# Substitutions in a nanobody against a STAS/SEC14 domain protein

The starting design was a 124-residue nanobody (VHH) set against a mostly helical face of a STAS/SEC14 domain-containing protein from Flavobacteriaceae. All structures and outcomes here were computed predictions, not laboratory measurements.

Target sequence: MLTPSIHTTYLKEVLLDFGKIHIYNNFMLAEINEEIVLDMEKCAQIVNISEIYFRHKNFAYITLRRNSYSVDPIIYLEVSHIKNLKAFAIVSSKETDYYNIKIEKHFLQKPLEIFQTVPEAIAWVETIL

Starting design, numbered sequentially rather than by an antibody scheme: QVQLVESGGGLVQAGGSLTLSCVASGRTLKYYSMGWFRQAPGKEREFVAAISWSDGSTNYADSVKGRFTISRDDAKNTVYLQMNSLKPEETAVYYCAALFGSELERVRNNPSYWGQGTQVTVSS

Computed backbone of the complex, before any changes:
């Protein structure tokens, strides 16, 4: 049995017009602004960031949903093609996010789970990476 | 869904030139990096050229550098391959390919969408 990494190393914050991305050694932590629609253009910006920092290693995407925003579901089909994206975690205390994850799981062909806290999401993605 | 359709293939004499086009439908190519590949009879498909959507950077197979040029026109949802000084060994079916994102190495290695191909025949 391989021992999971317990060392989480913060690298950088990337500010976007629609949110911010915290870059760690093995995952991105996204915080998207209130009332944003994540469309193809915005998704392409996030993917560009992942291509810079995770070019030759596996990574996970963790979204901290403190704000209400929507995601164009076609985006999940496209990001499913990213071979080194291994896990997708949602952190939310909102009951609507819990019920809506079924729709997101329909489109995303990656492991996808929802958690109450960021540490829980990190622990989970480490079991997959 | 992205559909890619190549055109512009045909018969050309060695030393000649040919321009291939690849038109996309279903979605804009604006956020997709694009590539050209080719497959000669009895051979493995090989990379020819790629172009990134984000900064227009390009990558070419060594065998075609200086003779082939990849370009894109996002308003026409089209990618092009200008082929100059063609050689008989470049006879092949040429394929257009696409991948969402900007990384050229990824479109070179693992594109998500493929066209049906267009035949290029270079006579000696």
């Amino acid at each position: 049995m391989l021992t999971p990494s317990i060392h989480t190393t913060y690298l950088k914050e990337v500010l976007l017009d629609f949110g911010k991305i915290h870059i760690y050694n093995n995952f991105m932590l996204a915080e998207i602004n209130e009332e944003i629609v994540l469309d193809m253009e915005k998704c392409a910006q996030i993917v560009n960031i992942s291509e810079i920092y995770f070019r030759h290693k596996n990574f996970a995407y963790i979204t901290l949903r403190r704000n209400s925003y929507s995601v164009d579901p076609i985006i999940y089909l496209e990001v499913s093609h990213i071979k080194n994206l291994k896990a997708f975690a949602i952190v939310s205390s909102k009951e609507t996010d819990y019920y809506n994850i079924k729709i997101e799981k329909h489109f995303l062909q990656k492991p996808l789970e929802i958690f109450q806290t960021v540490p829980e999401a990190i622990a989970w993605v480490e079991t997959i990476l | 869904q992205v559909q890619l359709v190549e055109s512009g293939g045909g018969l050309v004499q060695a030393g000649g030139s040919l321009t291939l086009s690849c038109v996309a439908s279903g979605r804009t190519l604006k956020y997709y990096s694009m590539g050209w590949f080719r497959q000669a009879p009895g051979k493995e498909r090989e990379f020819v050229a790629a172009i990134s959507w984000s900064d227009g950077s390009t990558n070419y197979a060594d065998s075609v550098k200086g003779r082939f040029t990849i370009s894109r026109d996002d308003a026409k949802n089209t990618v092009y391959l200008q082929m100059n000084s063609l050689k008989p060994e470049e006879t092949a079916v040429y394929y257009c390919a696409a991948l969402f994102g900007s990384e050229l190495e990824r479109v070179r290695n693992n594109p998500s969408y493929w066209g049906q191909g267009t035949q290029v025949t270079v006579s000696s």

The binder's F100, in CDR3, lay on a largely nonpolar patch around target M40, A44 and V47, flanked by Y31 and Y32 of CDR1 and W53 of CDR2. Polar contacts clustered on two target glutamates: E78 met binder R27, Y32 and Y113, while E51 met binder S102, E103 and R106. Each new design was made from the best so far, called the parent, and compared with it.

## The nonpolar patch and its neighbours

F100W with S112Y was predicted to diminish binding sharply. In the parent, F100 rested against target M40, C43, A44, V47 and E78, and S112 against target H81. With both side chains enlarged, the nanobody could not be placed reliably. Crowding was plausible, though at which position was unclear.

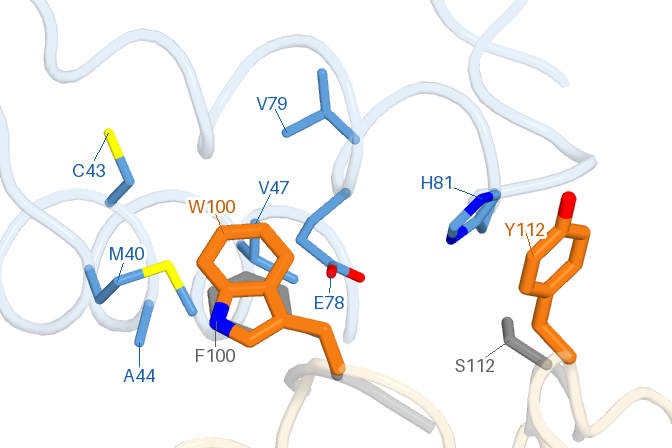
F100W and S112Y near target M40, A44, V47, E78 and H81, with old side chains gray, new ones orange and target residues blue. Each close-up shows one of several predicted models, with close polar atoms joined by dashes; the discussion ignores those that don't recur across predictions.

F100E alone gave a far poorer predicted binder, with no dependable pose. A carboxylate replaced the ring that had covered target M40, C43, A44 and V47. Burying a charge there, near the target's acidic E78, would probably be costly.

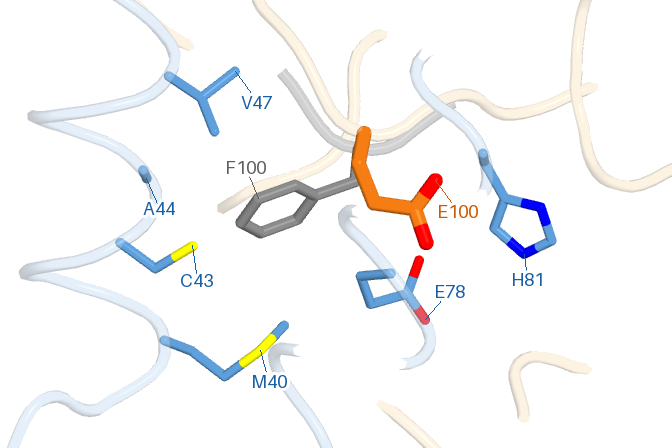
F100E laid onto the parent's pose, beside target M40, C43, A44, V47 and E78.

The design carrying Y31W and S54G was inferior by the score. Tryptophan met target M40, E41 and A44 just as tyrosine had, and binder position 54 made no lasting contact in either form. The contacts did not explain the loss.

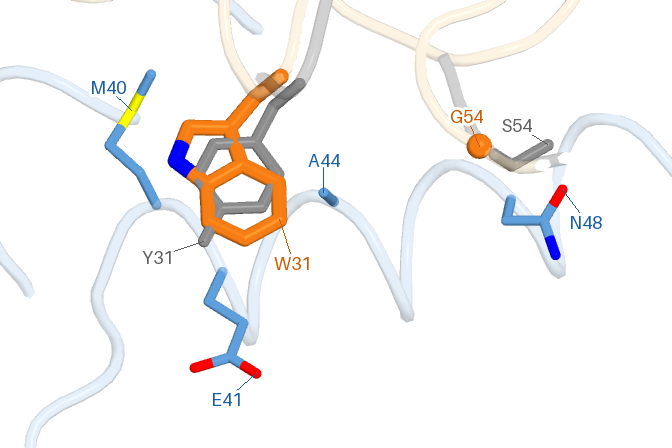
Y31W and S54G with target M40, E41, A44 and N48.

Y32N together with E103Y was predicted to diminish binding greatly. The parent's Y32 had leaned on target M40 and hydrogen-bonded to E78, while its E103 formed a salt bridge with target R55. The new design had no trustworthy placement, and either the lost ring or the lost charge could have been responsible.

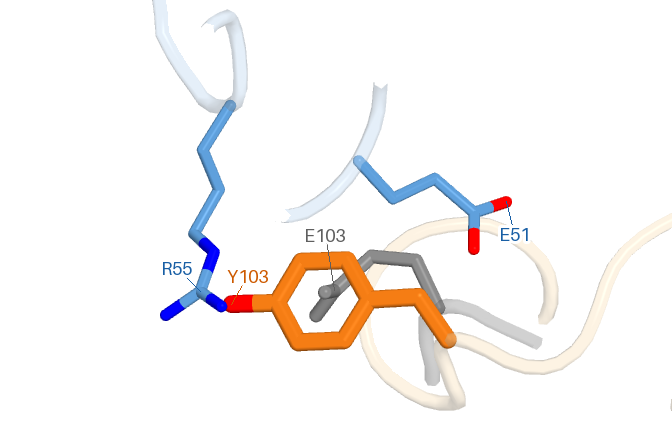
E103Y beside target E51 and R55.

Combining F100K with S102N produced a much poorer predicted binder, whose pose was uncertain. Lysine brought a charge to the position facing the nonpolar patch. Asparagine lengthened a side chain that had hydrogen-bonded to target N48 and E51, and such bonds are sensitive to geometry, so both substitutions may have contributed.

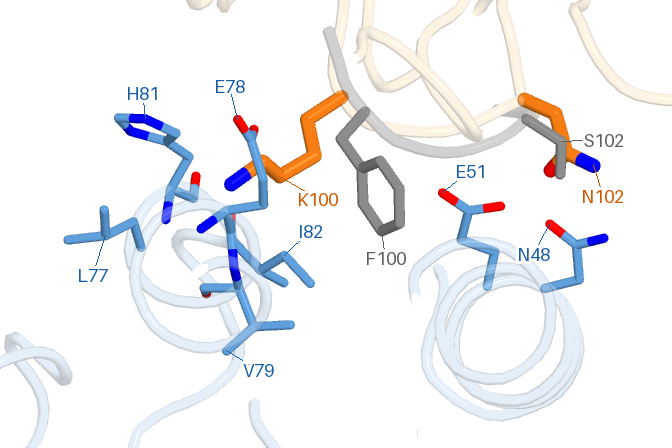
F100K and S102N laid onto the parent's pose, with target N48, E51, E78 and H81.

## Around target E78

Y32R plus S112Q was far inferior by the score, and no convincing complex emerged. Arginine might in principle have paired with target E78, but it displaced a tyrosine that offered both a hydroxyl to that glutamate and a ring to target M40. The effect of glutamine, replacing the serine beside target H81, could not be separated.

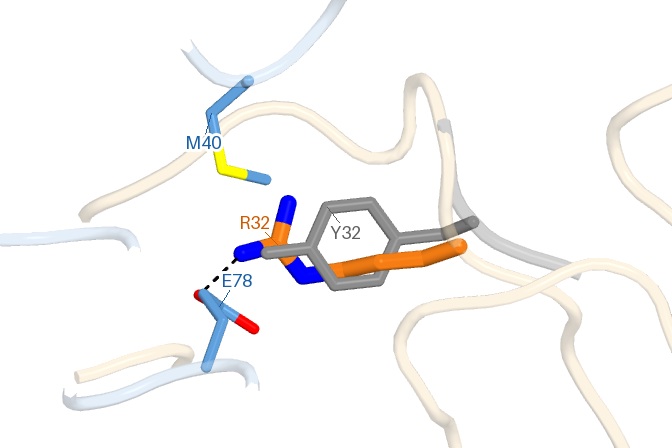
Y32R with target M40 and E78.

With R27M and E103Q, predicted binding fell steeply. The parent had salt bridges from R27 to target E78 and from E103 to target R55. Neutral side chains could preserve neither, which may explain why this design had no reliable pose.

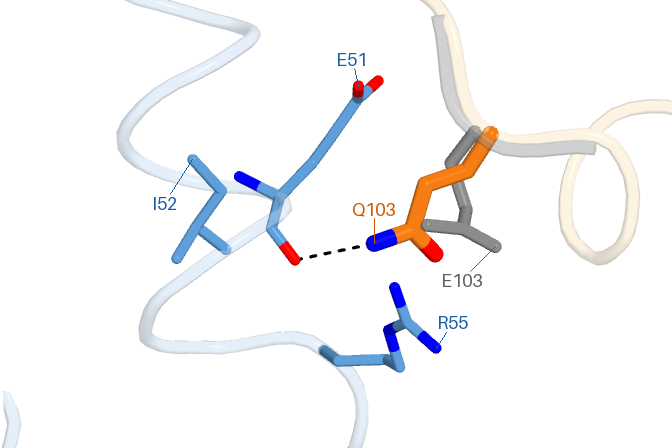
E103Q near target E51, I52 and R55.

The single substitution F100L made a poorer predicted binder. Leucine still touched target M40 but lost the contacts with C43, A44, V47 and E78. The penalty was milder than for glutamate, suggesting that nonpolar character helped but that the patch also needed the breadth of the phenyl ring.

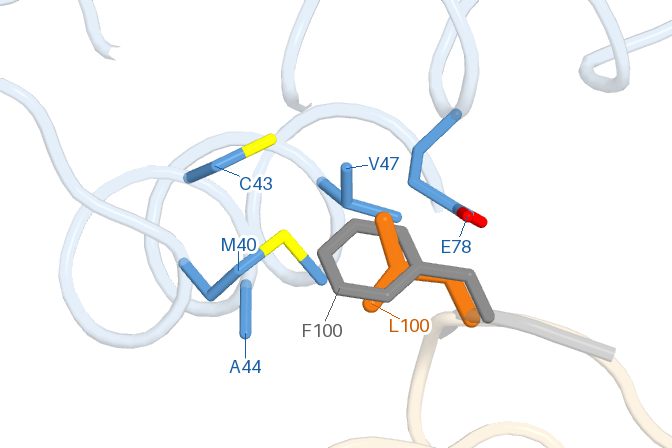
F100L against target M40, C43, A44, V47 and E78.

Y32G paired with G101K was much inferior by the score and left the binding mode unresolved. Glycine removed the side chain that had linked target M40 and E78. Lysine added length and charge where the parent's G101 only grazed target V47 and E51, possibly with little room to spare.

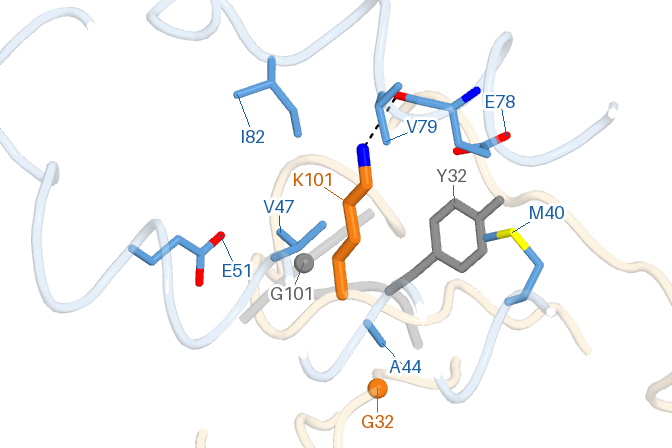
G101K and Y32G with target M40, V47, E51 and E78.

S112A and Y113Q together were predicted to diminish binding. Alanine kept serine's contact with target H81. The parent's Y113 had lain against target E78 and H81 and hydrogen-bonded to E78, whereas glutamine merely brushed that glutamate. The lost tyrosine therefore seemed the likelier cause.

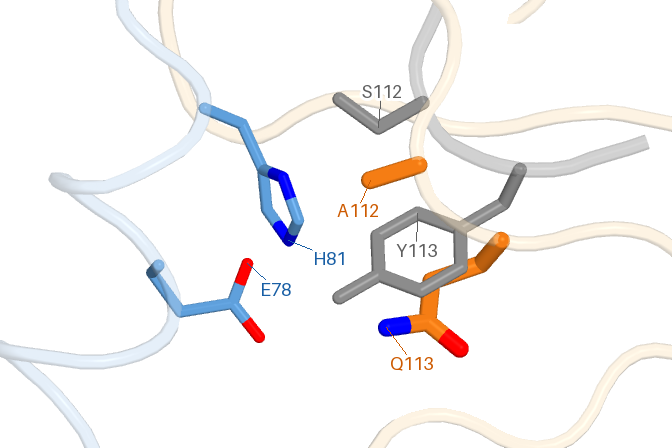
Y113Q and S112A beside target E78 and H81.

## CDR1 and the CDR3 contacts

Y31I with G101Y yielded a far poorer predicted binder that could not be positioned with confidence. A branched aliphatic side chain replaced the ring lying on target M40, E41 and A44, and a bulky ring replaced the glycine near target V47 and E51. Either change of shape could have spoiled the fit.

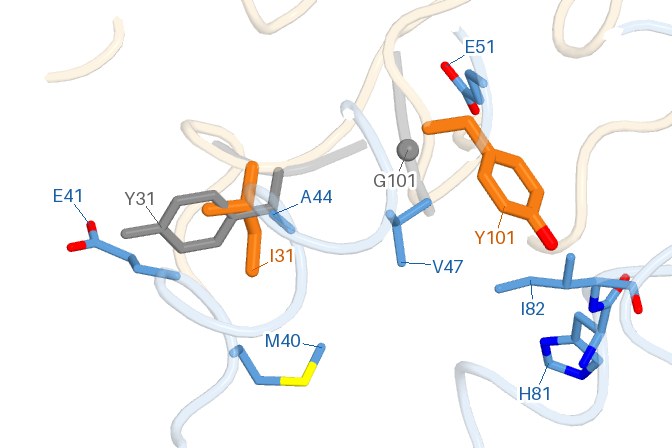
G101Y and Y31I with target M40, E41, A44, V47 and E51.

R27Y and S112T left predicted binding about unchanged, and the parent was retained. Tyrosine kept the contact with target I74 but gave up the salt bridge to E78, while threonine still met target H81. That salt bridge thus appeared dispensable, at least in this combination.

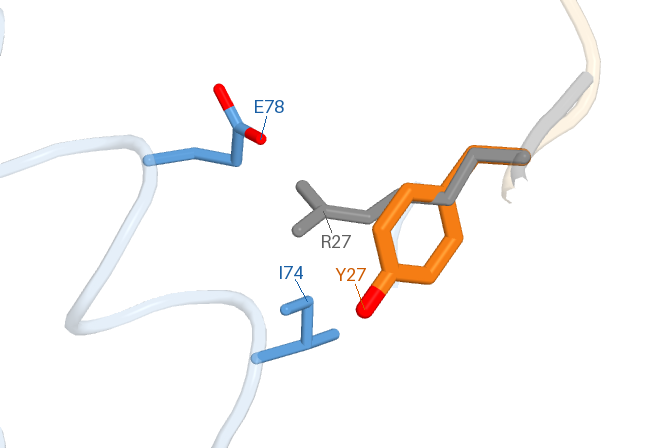
R27Y next to target I74 and E78.

The pair R27F and R106I was far inferior by the score, with no credible pose. The parent's R27 had formed a salt bridge with target E78, and its R106 another with target E51. Since a ring at binder position 27 had just been tolerated, suspicion fell more on R106I, although it was not tested alone.

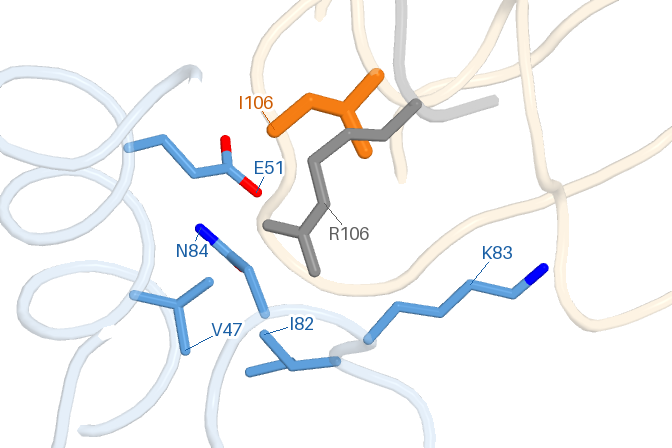
R106I among target V47, E51, I82, K83 and N84.

On its own, Y31R was predicted to diminish binding severely. Tyrosine had covered target M40, E41 and A44, and with arginine the nanobody's placement became uncertain. The chance to pair with target E41 apparently could not compensate for losing the aromatic surface.

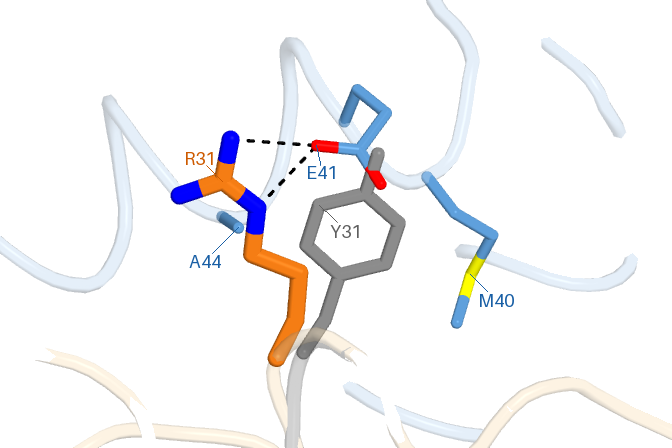
Y31R with target M40, E41 and A44.

## Target E51 and the rim of the site

G101S was predicted to boost binding, and this design became the parent. Where glycine had only skimmed target V47 and E51, serine made a hydrogen bond to E51. The backbone of binder E103 lost its own bond to that glutamate, but the exchange seemed favourable, perhaps because serine supplied a donor with very little bulk.

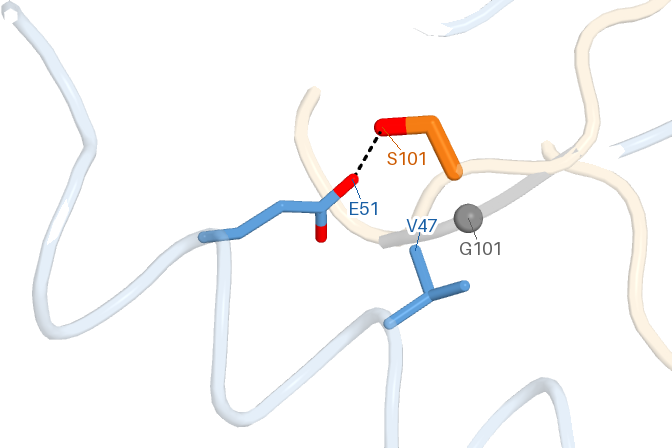
G101S beside target V47 and E51.

Adding L29F and S112A gave a better predicted binder, and both were carried forward. Binder position 29 had no persistent target contact before or after, and alanine sat against target H81 as serine had. The contacts left the gain unexplained, and neither substitution could be credited alone.

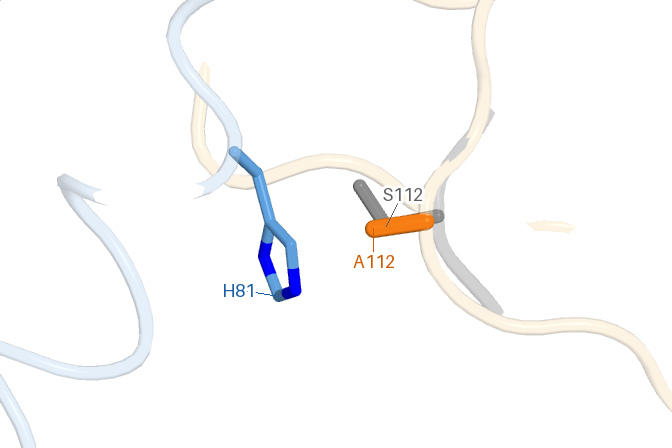
S112A next to target H81.

W53N was inferior by the score and was not kept. Tryptophan had rested on target A44, whereas the smaller, polar asparagine made no consistent contact. Even this modest CDR2 contact appeared useful, possibly by shielding the edge of the nonpolar patch from water.

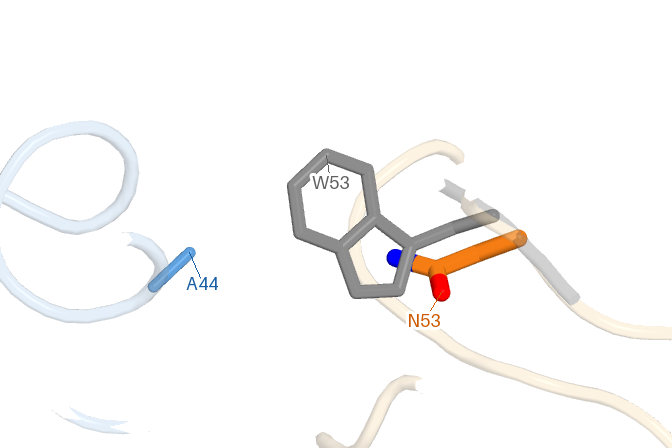
W53N with target A44.

E103L with N110Y was superior by the score and became the new parent. Binder E103 had formed a salt bridge with target R55 but also sat near the like charge of target E51. Leucine lay against both, presumably relieving that repulsion, while binder E105 took up a salt bridge with R55. Tyrosine at binder position 110 contacted target K83, as asparagine had. The share of each substitution remained unknown.

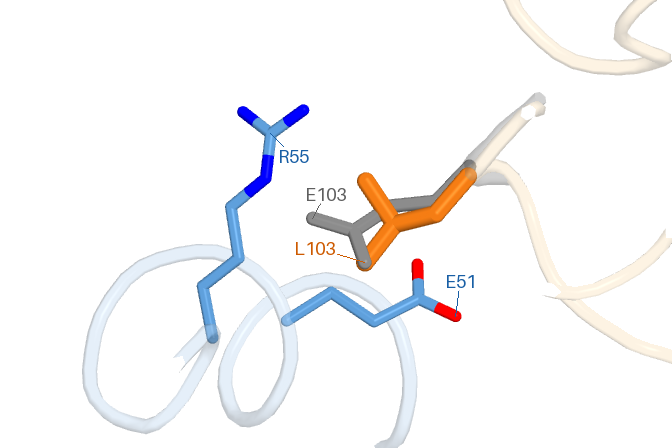
E103L beside target E51 and R55.

## The whole interface

The best design carried L29F, G101S, E103L, N110Y and S112A. It was a far better predicted binder than the starting design, with a confidently modelled interface.

Final sequence: QVQLVESGGGLVQAGGSLTLSCVASGRTFKYYSMGWFRQAPGKEREFVAAISWSDGSTNYADSVKGRFTISRDDAKNTVYLQMNSLKPEETAVYYCAALFSSLLERVRNYPAYWGQGTQVTVSS

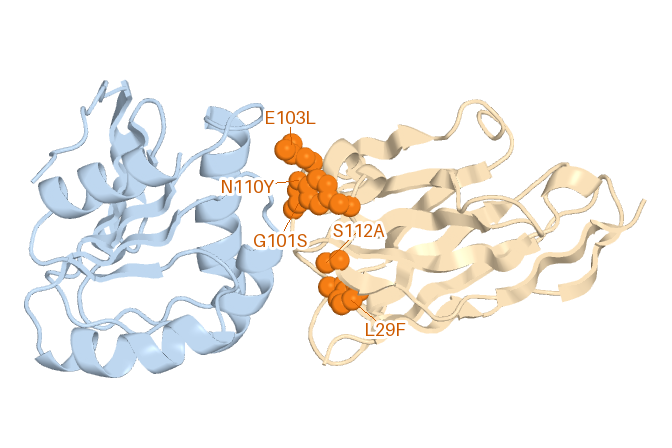
The final complex, with the target pale blue, the binder pale orange and side chains that differ from the start as orange spheres.

The predictions favoured aromatic cover for the target's nonpolar patch: phenylalanine at binder position 100, supported by Y31, Y32 and W53. Target E78 was served by hydrogen bonds from binder Y32 and Y113, and target E51 by the binder's small donors S101 and S102 and its positive R106. At the rim, the favoured combination placed binder L103 against target E51 and R55, binder E105 opposite R55, binder Y110 on target K83, and the small binder A112 on target H81. Binder position 27 accepted arginine or tyrosine against target I74.

The predictions argued against charge or a smaller aliphatic side chain at binder position 100, arginine at 31 and asparagine at 53. Less certainly, because the substitutions came in pairs, they also argued against bulk at binder position 101 and against giving up Y32, R106 or Y113.